Mutating an antibody Fv against ISG20L2

The target was ISG20L2 (UniProt Q9H9L3), modelled with this sequence: PRKMVAIDCEMVGTGPKGHVSSLARCSIVNYNGDVLYDEYILPPCHIVDYRTRWSGIRKQHMVNATPFKIARGQILKILTGKIVVGHAIHNDFKALQYFHPKSLTRDTSHIPPLNRKADCPENATMSLKHLTKKLLNRDIQVGKSGHSSVEDAQATMELYKLVEVEWEEHLARNPP

The starting Fv, numbered sequentially along each chain, was: VH: QVQLVQSGAEVKKPGASVKVSCKASGYTFTDYYMHWVRQAPGQGLEWVGWINPDSGGTFYAQKFRGRVTMTRDTSISTAYMELSRLRSDDTAVYYCARGDYSYGYEFDLWGRGTLVTVSS VL: QAVLTQPPSVSGAPGQRVTISCTGSSSNIGAGYDVHWYQQLPGTAPKLLIYDNSNRPSGVPDRFSGSKSGTSASLAITGLQAEDEADYYCQSYDSSLSAWVFGGGTQLTVL

All structures and outcomes here were computed from predicted interfaces, and none was measured.

The first variant, VH D100L + VL S98E, scored below the starting design. It traded an acid for a hydrophobic side chain in CDR-H3 and added an acid to CDR-L3. Neither Fv could be placed reliably on the target, so contacts offered no explanation.

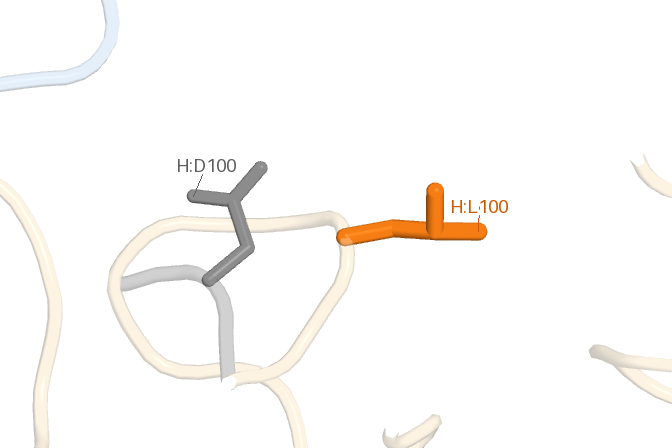
VH D100L is shown with the old binder laid onto the new pose, old side chain gray and new orange; target residues, blue in close-ups, are too distant to appear. In every panel, a dashed line is a polar contact in that particular model; the text counts only contacts that most of the models share.

VH S102T + VH Y103E + VL Y33F also ranked worse than the start. CDR-H3 gained a methyl group and exchanged a ring for a charge, while CDR-L1 lost a hydroxyl. The binding mode remained unresolved.

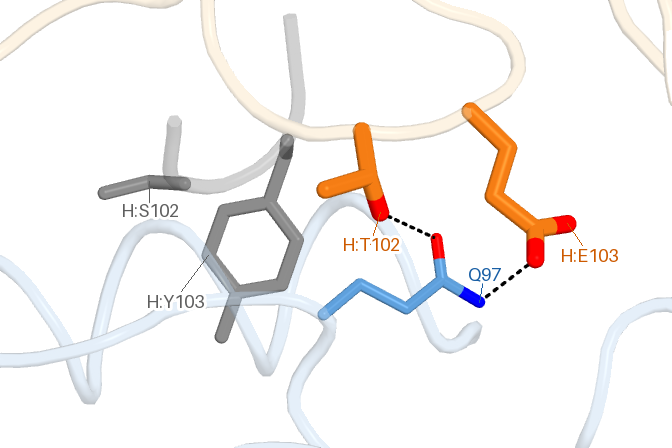
VH Y103E and VH S102T appear with target Q97, the old binder overlaid on the new pose.

VL S95Y alone was inferior to the start by the score. A large aromatic side chain in place of this small CDR-L3 serine was not enough to settle the Fv on a site.

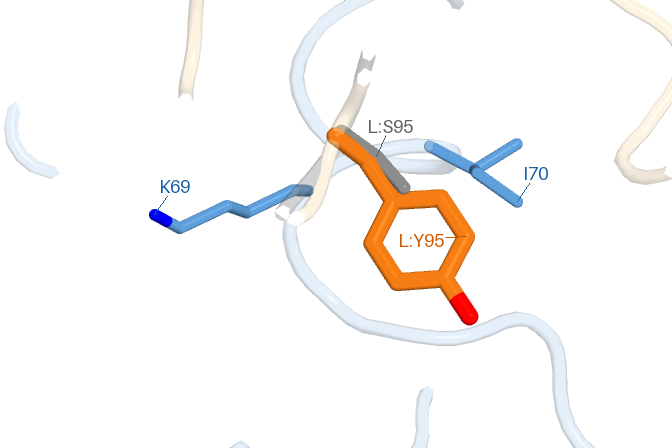
VL S95Y appears with target K69 and I70, the old binder overlaid on the new pose.

With VH N52D + VH G104S + VL S98E, predicted affinity probably decreased. Adding two acids and replacing a flexible CDR-H3 glycine still gave no trustworthy placement.

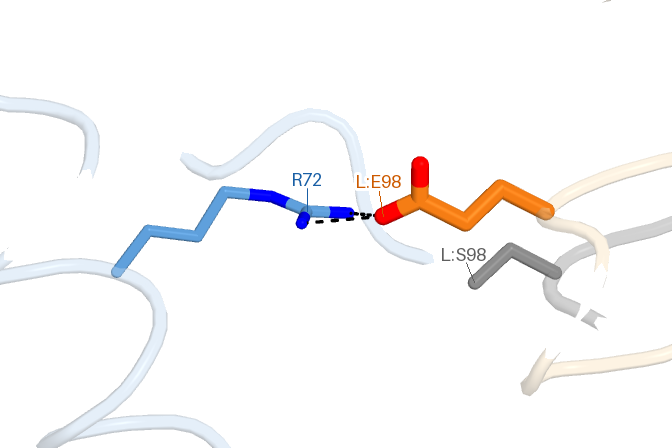
VL S98E is shown with target R72.

VH G99E + VL S98E ranked worse, leaving the starting design as the incumbent. Both CDR3 loops gained negative charge, but the model was too uncertain to assign partners to either glutamate.

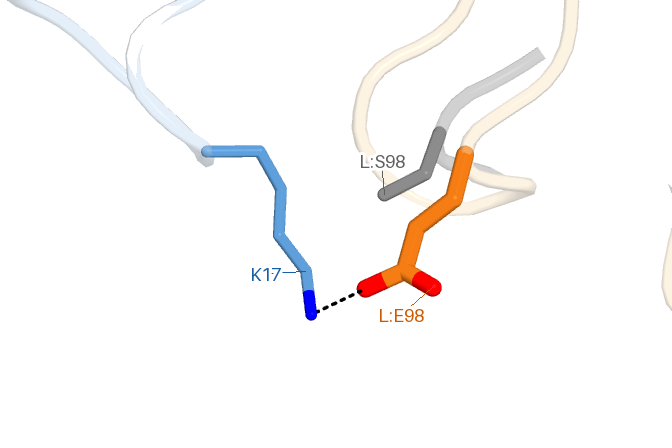
VL S98E appears with target K17, the old binder overlaid on the new pose.

VH N52D + VH R65Q + VL S95Y + VL S98E scored far above the start and became the incumbent. The Fv now had a defined pose. VH D52 in CDR-H2 formed a salt bridge with target K94, VL E98 formed another with target R72, and VL Y95 rested against target T80. The framework residue VH Q65 made no lasting contact.

Pairing acids with basic target residues plausibly anchored the complex. Yet all three contacting mutations had appeared in variants that were not kept, and VH R65Q was never tested alone, so the gain could be credited only to the combination.

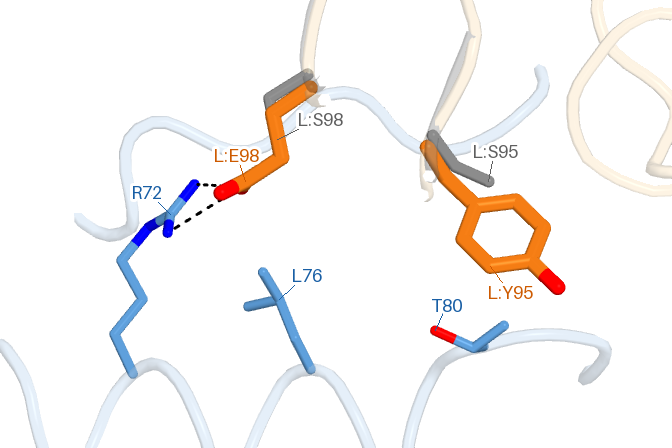
VL S98E and VL S95Y are shown with target R72, L76 and T80.

VH G57T + VH Q65E + VL Y95F left predicted affinity about the same and was not kept. VL F95 lay against target T80 as the tyrosine had, suggesting that the hydroxyl was dispensable. VH T57 reached target Q97, where glycine had made no steady contact, and VH E65 stayed off the interface. Target K94 gained packing from VH Y33 but lost a salt bridge to VH D54, so gains and losses may have cancelled.

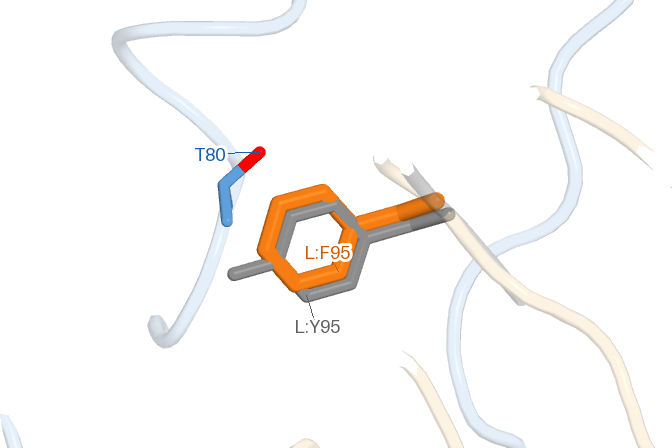
VL Y95F is shown with target T80.

VL G32A + VL Y95I was predicted to stabilize the complex and became the incumbent. In CDR-L1, VL G32 had made a backbone hydrogen bond to target S103, whereas alanine nestled against target P101 and L104. VL residue 95 switched partners from target T80 to target Y98. Better nonpolar packing was a reasonable explanation, although neither mutation was isolated.

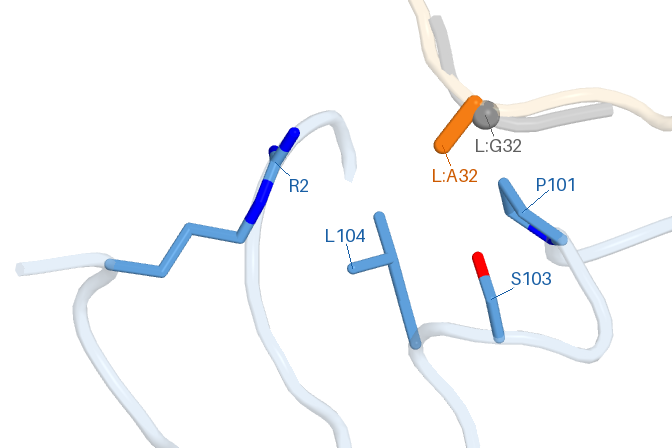
VL G32A is shown with target R2, P101, S103 and L104.

Predicted affinity decreased sharply with VH Y101D + VH Y103K + VL E98D. VH Y101 had packed against target K94; the aspartate formed a salt bridge with it and touched target F99. VH Y103 had leaned on target K102 and hydrogen-bonded to target D107; the lysine made only a backbone hydrogen bond to K102. VL D98 retained the bridge to target R72.

The pose also shifted. VH Y105 gained contacts along target F99 to P101, but VH W50 lost target F99, VH D54 lost target K94, and VL A32 lost target P101. A new salt bridge apparently could not make up for the missing aromatic rings and the rearrangement.

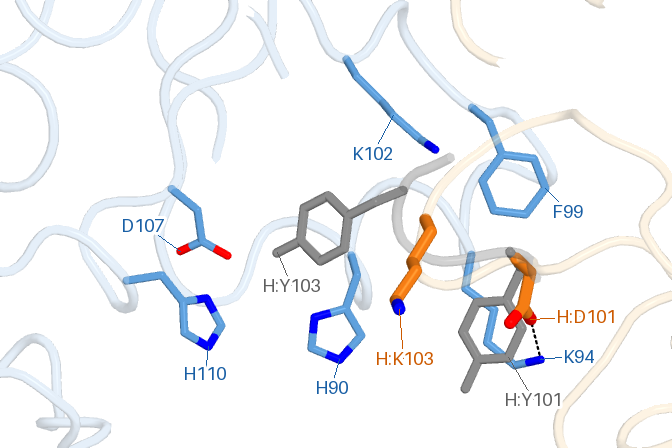
VH Y103K and VH Y101D are shown with target residues including K94, F99, K102 and D107.

VH D52E + VH Y105I + VL Y33V + VL D34E ranked far worse than the incumbent, and the pose became unreliable. VH Y105 and VL Y33 had gripped the target F99 to P101 loop through packing and hydrogen bonds to its backbone. Isoleucine and valine offer neither a ring nor a hydroxyl, which may explain the collapse. Both acids were also lengthened, however: VH D52 had paired with target K94, and VL D34 had grazed target K102.

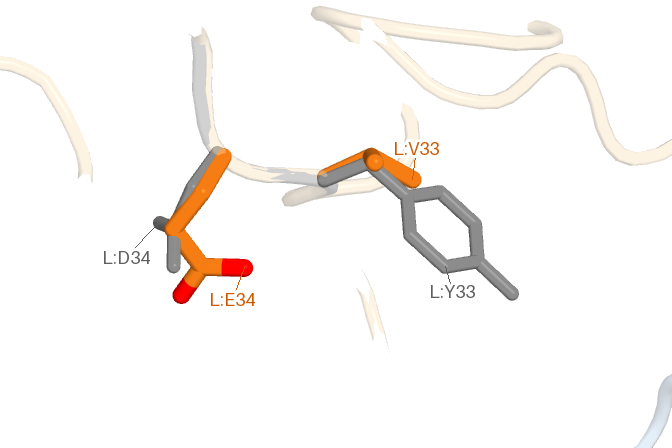
VL Y33V and VL D34E appear with the old binder overlaid on the new pose and no target residue near enough to draw.

VH D31N + VH Q65E + VL A32G + VL D34E + VL H36Y scored slightly above the incumbent and replaced it. Where VL D34 had only grazed target K102, the longer glutamate packed against target P101 and K102 and hydrogen-bonded to the backbone of target K102 and S103. VL G32 gave up the alanine's packing and recovered its bond to target S103. VL Y36 brushed target K102, which the histidine had not steadily touched, and neither mutated VH position engaged the target before or after. Elsewhere, VH Y101 gained a hydrogen bond to target K94, and VH Y103 and Y105 made new contacts with target K102.

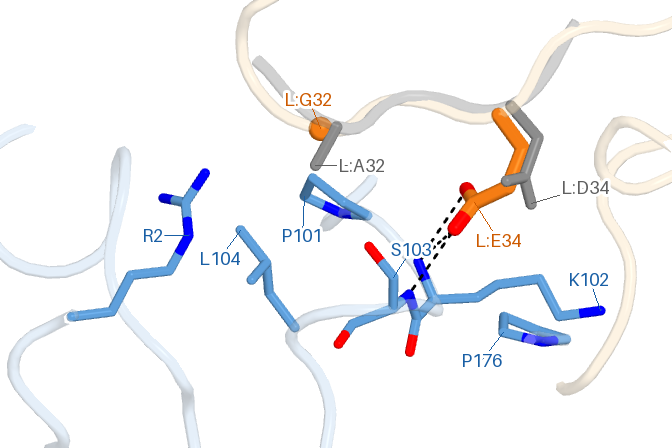
VL A32G and VL D34E are shown with target residues including P101, K102, S103 and L104.

VH D54W ranked about level with the incumbent and was not carried forward. The salt bridge to target K94 gave way to tryptophan packing against target H19, while VH Y33 gained contact with K94. This second acid thus seemed replaceable, perhaps because VH D52 already served the same lysine.

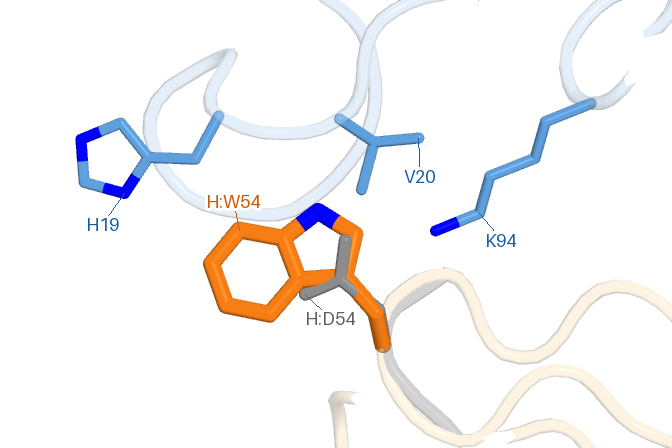
VH D54W is shown with target H19, V20 and K94.

VL G32A + VL E34D made little difference to the score, so the incumbent stayed. Alanine again exchanged the bond to target S103 for packing against target P101 and L104, and the shorter acid lost its bonds to the target backbone. Packing also lapsed between VH S55 and target V20, and from VH Y105 and VL D52 onto target K102. The two CDR-L1 pairings looked roughly equivalent, so the earlier slight gain could not be assigned to the glutamate's contacts.

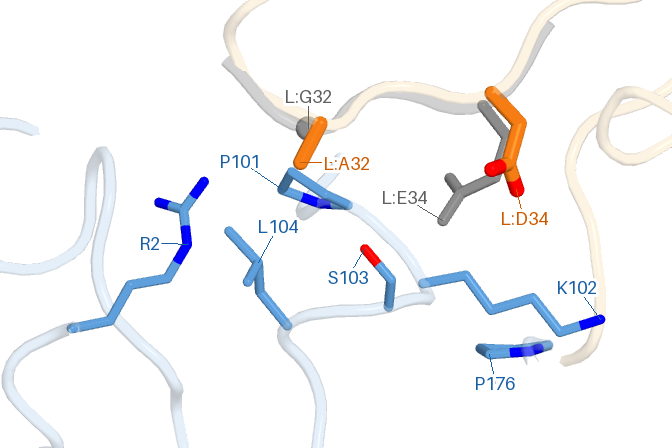
VL G32A and VL E34D are shown with target residues including P101, K102, S103 and L104.

VH S102Y + VL E98M was predicted to destabilize the complex. The tyrosine kept the serine's contact with target H90 and added packing and a hydrogen bond to target H110. Methionine lay against target R72 and L76 but could not form the glutamate's salt bridge. VH Y103 gained contacts with target K102, T105 and D107, while VH S55, VH Y105 and VL D52 lost the same packing as in the previous variant. Losing the charge pair may have outweighed the additions, though the bulkier tyrosine could also have been responsible.

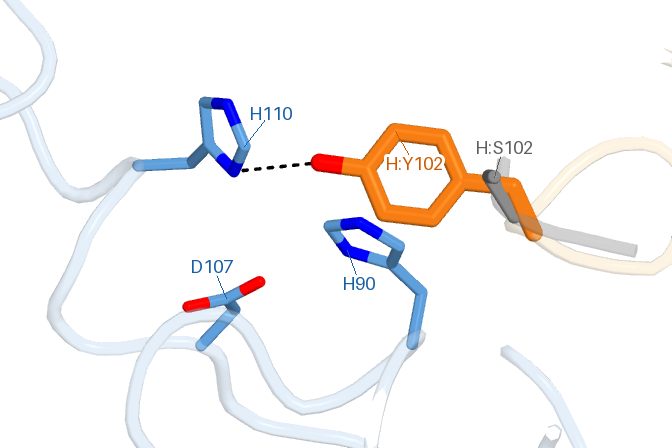
VH S102Y is shown with target H90, D107 and H110.

The best design overall ranked far better than the start, had a confidently predicted interface, and carried VH D31N + VH N52D + VH R65E + VL D34E + VL H36Y + VL S95I + VL S98E: VH: QVQLVQSGAEVKKPGASVKVSCKASGYTFTNYYMHWVRQAPGQGLEWVGWIDPDSGGTFYAQKFEGRVTMTRDTSISTAYMELSRLRSDDTAVYYCARGDYSYGYEFDLWGRGTLVTVSS VL: QAVLTQPPSVSGAPGQRVTISCTGSSSNIGAGYEVYWYQQLPGTAPKLLIYDNSNRPSGVPDRFSGSKSGTSASLAITGLQAEDEADYYCQSYDISLEAWVFGGGTQLTVL

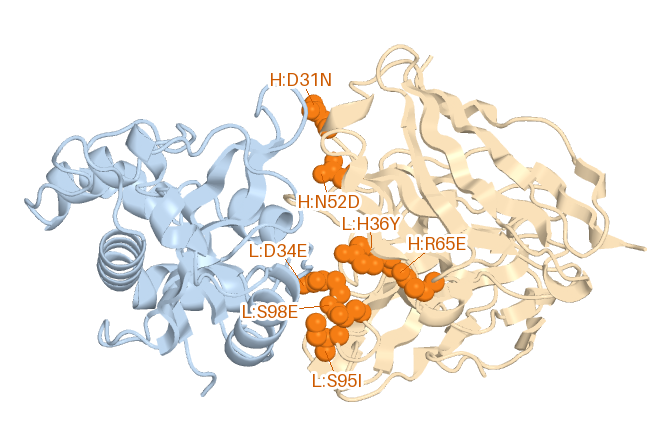
The final complex is shown with the target pale blue, the binder pale orange and side chains that differ from the start as orange spheres.

The predictions favored a binder that surrounded target F99 with aromatic side chains, here VH Y33, W50 and Y105 and VL Y33, Y93 and W100. They also favored acids facing the target's basic residues: VH D52 at K94, VL E98 at R72 and VL D52 at K102. Tyrosines suited VH 101 and 103, beside target K94, K102 and H110, and isoleucine suited VL 95, against target Y98. Along target P101 to L104, VL 32 and 34 accepted either glycine with glutamate or alanine with aspartate. Judging from combined mutations, the changes to avoid were replacing the CDR-H3 or CDR-L1 tyrosines with charged or aliphatic residues, and removing the charge at VL 98 while enlarging VH 102.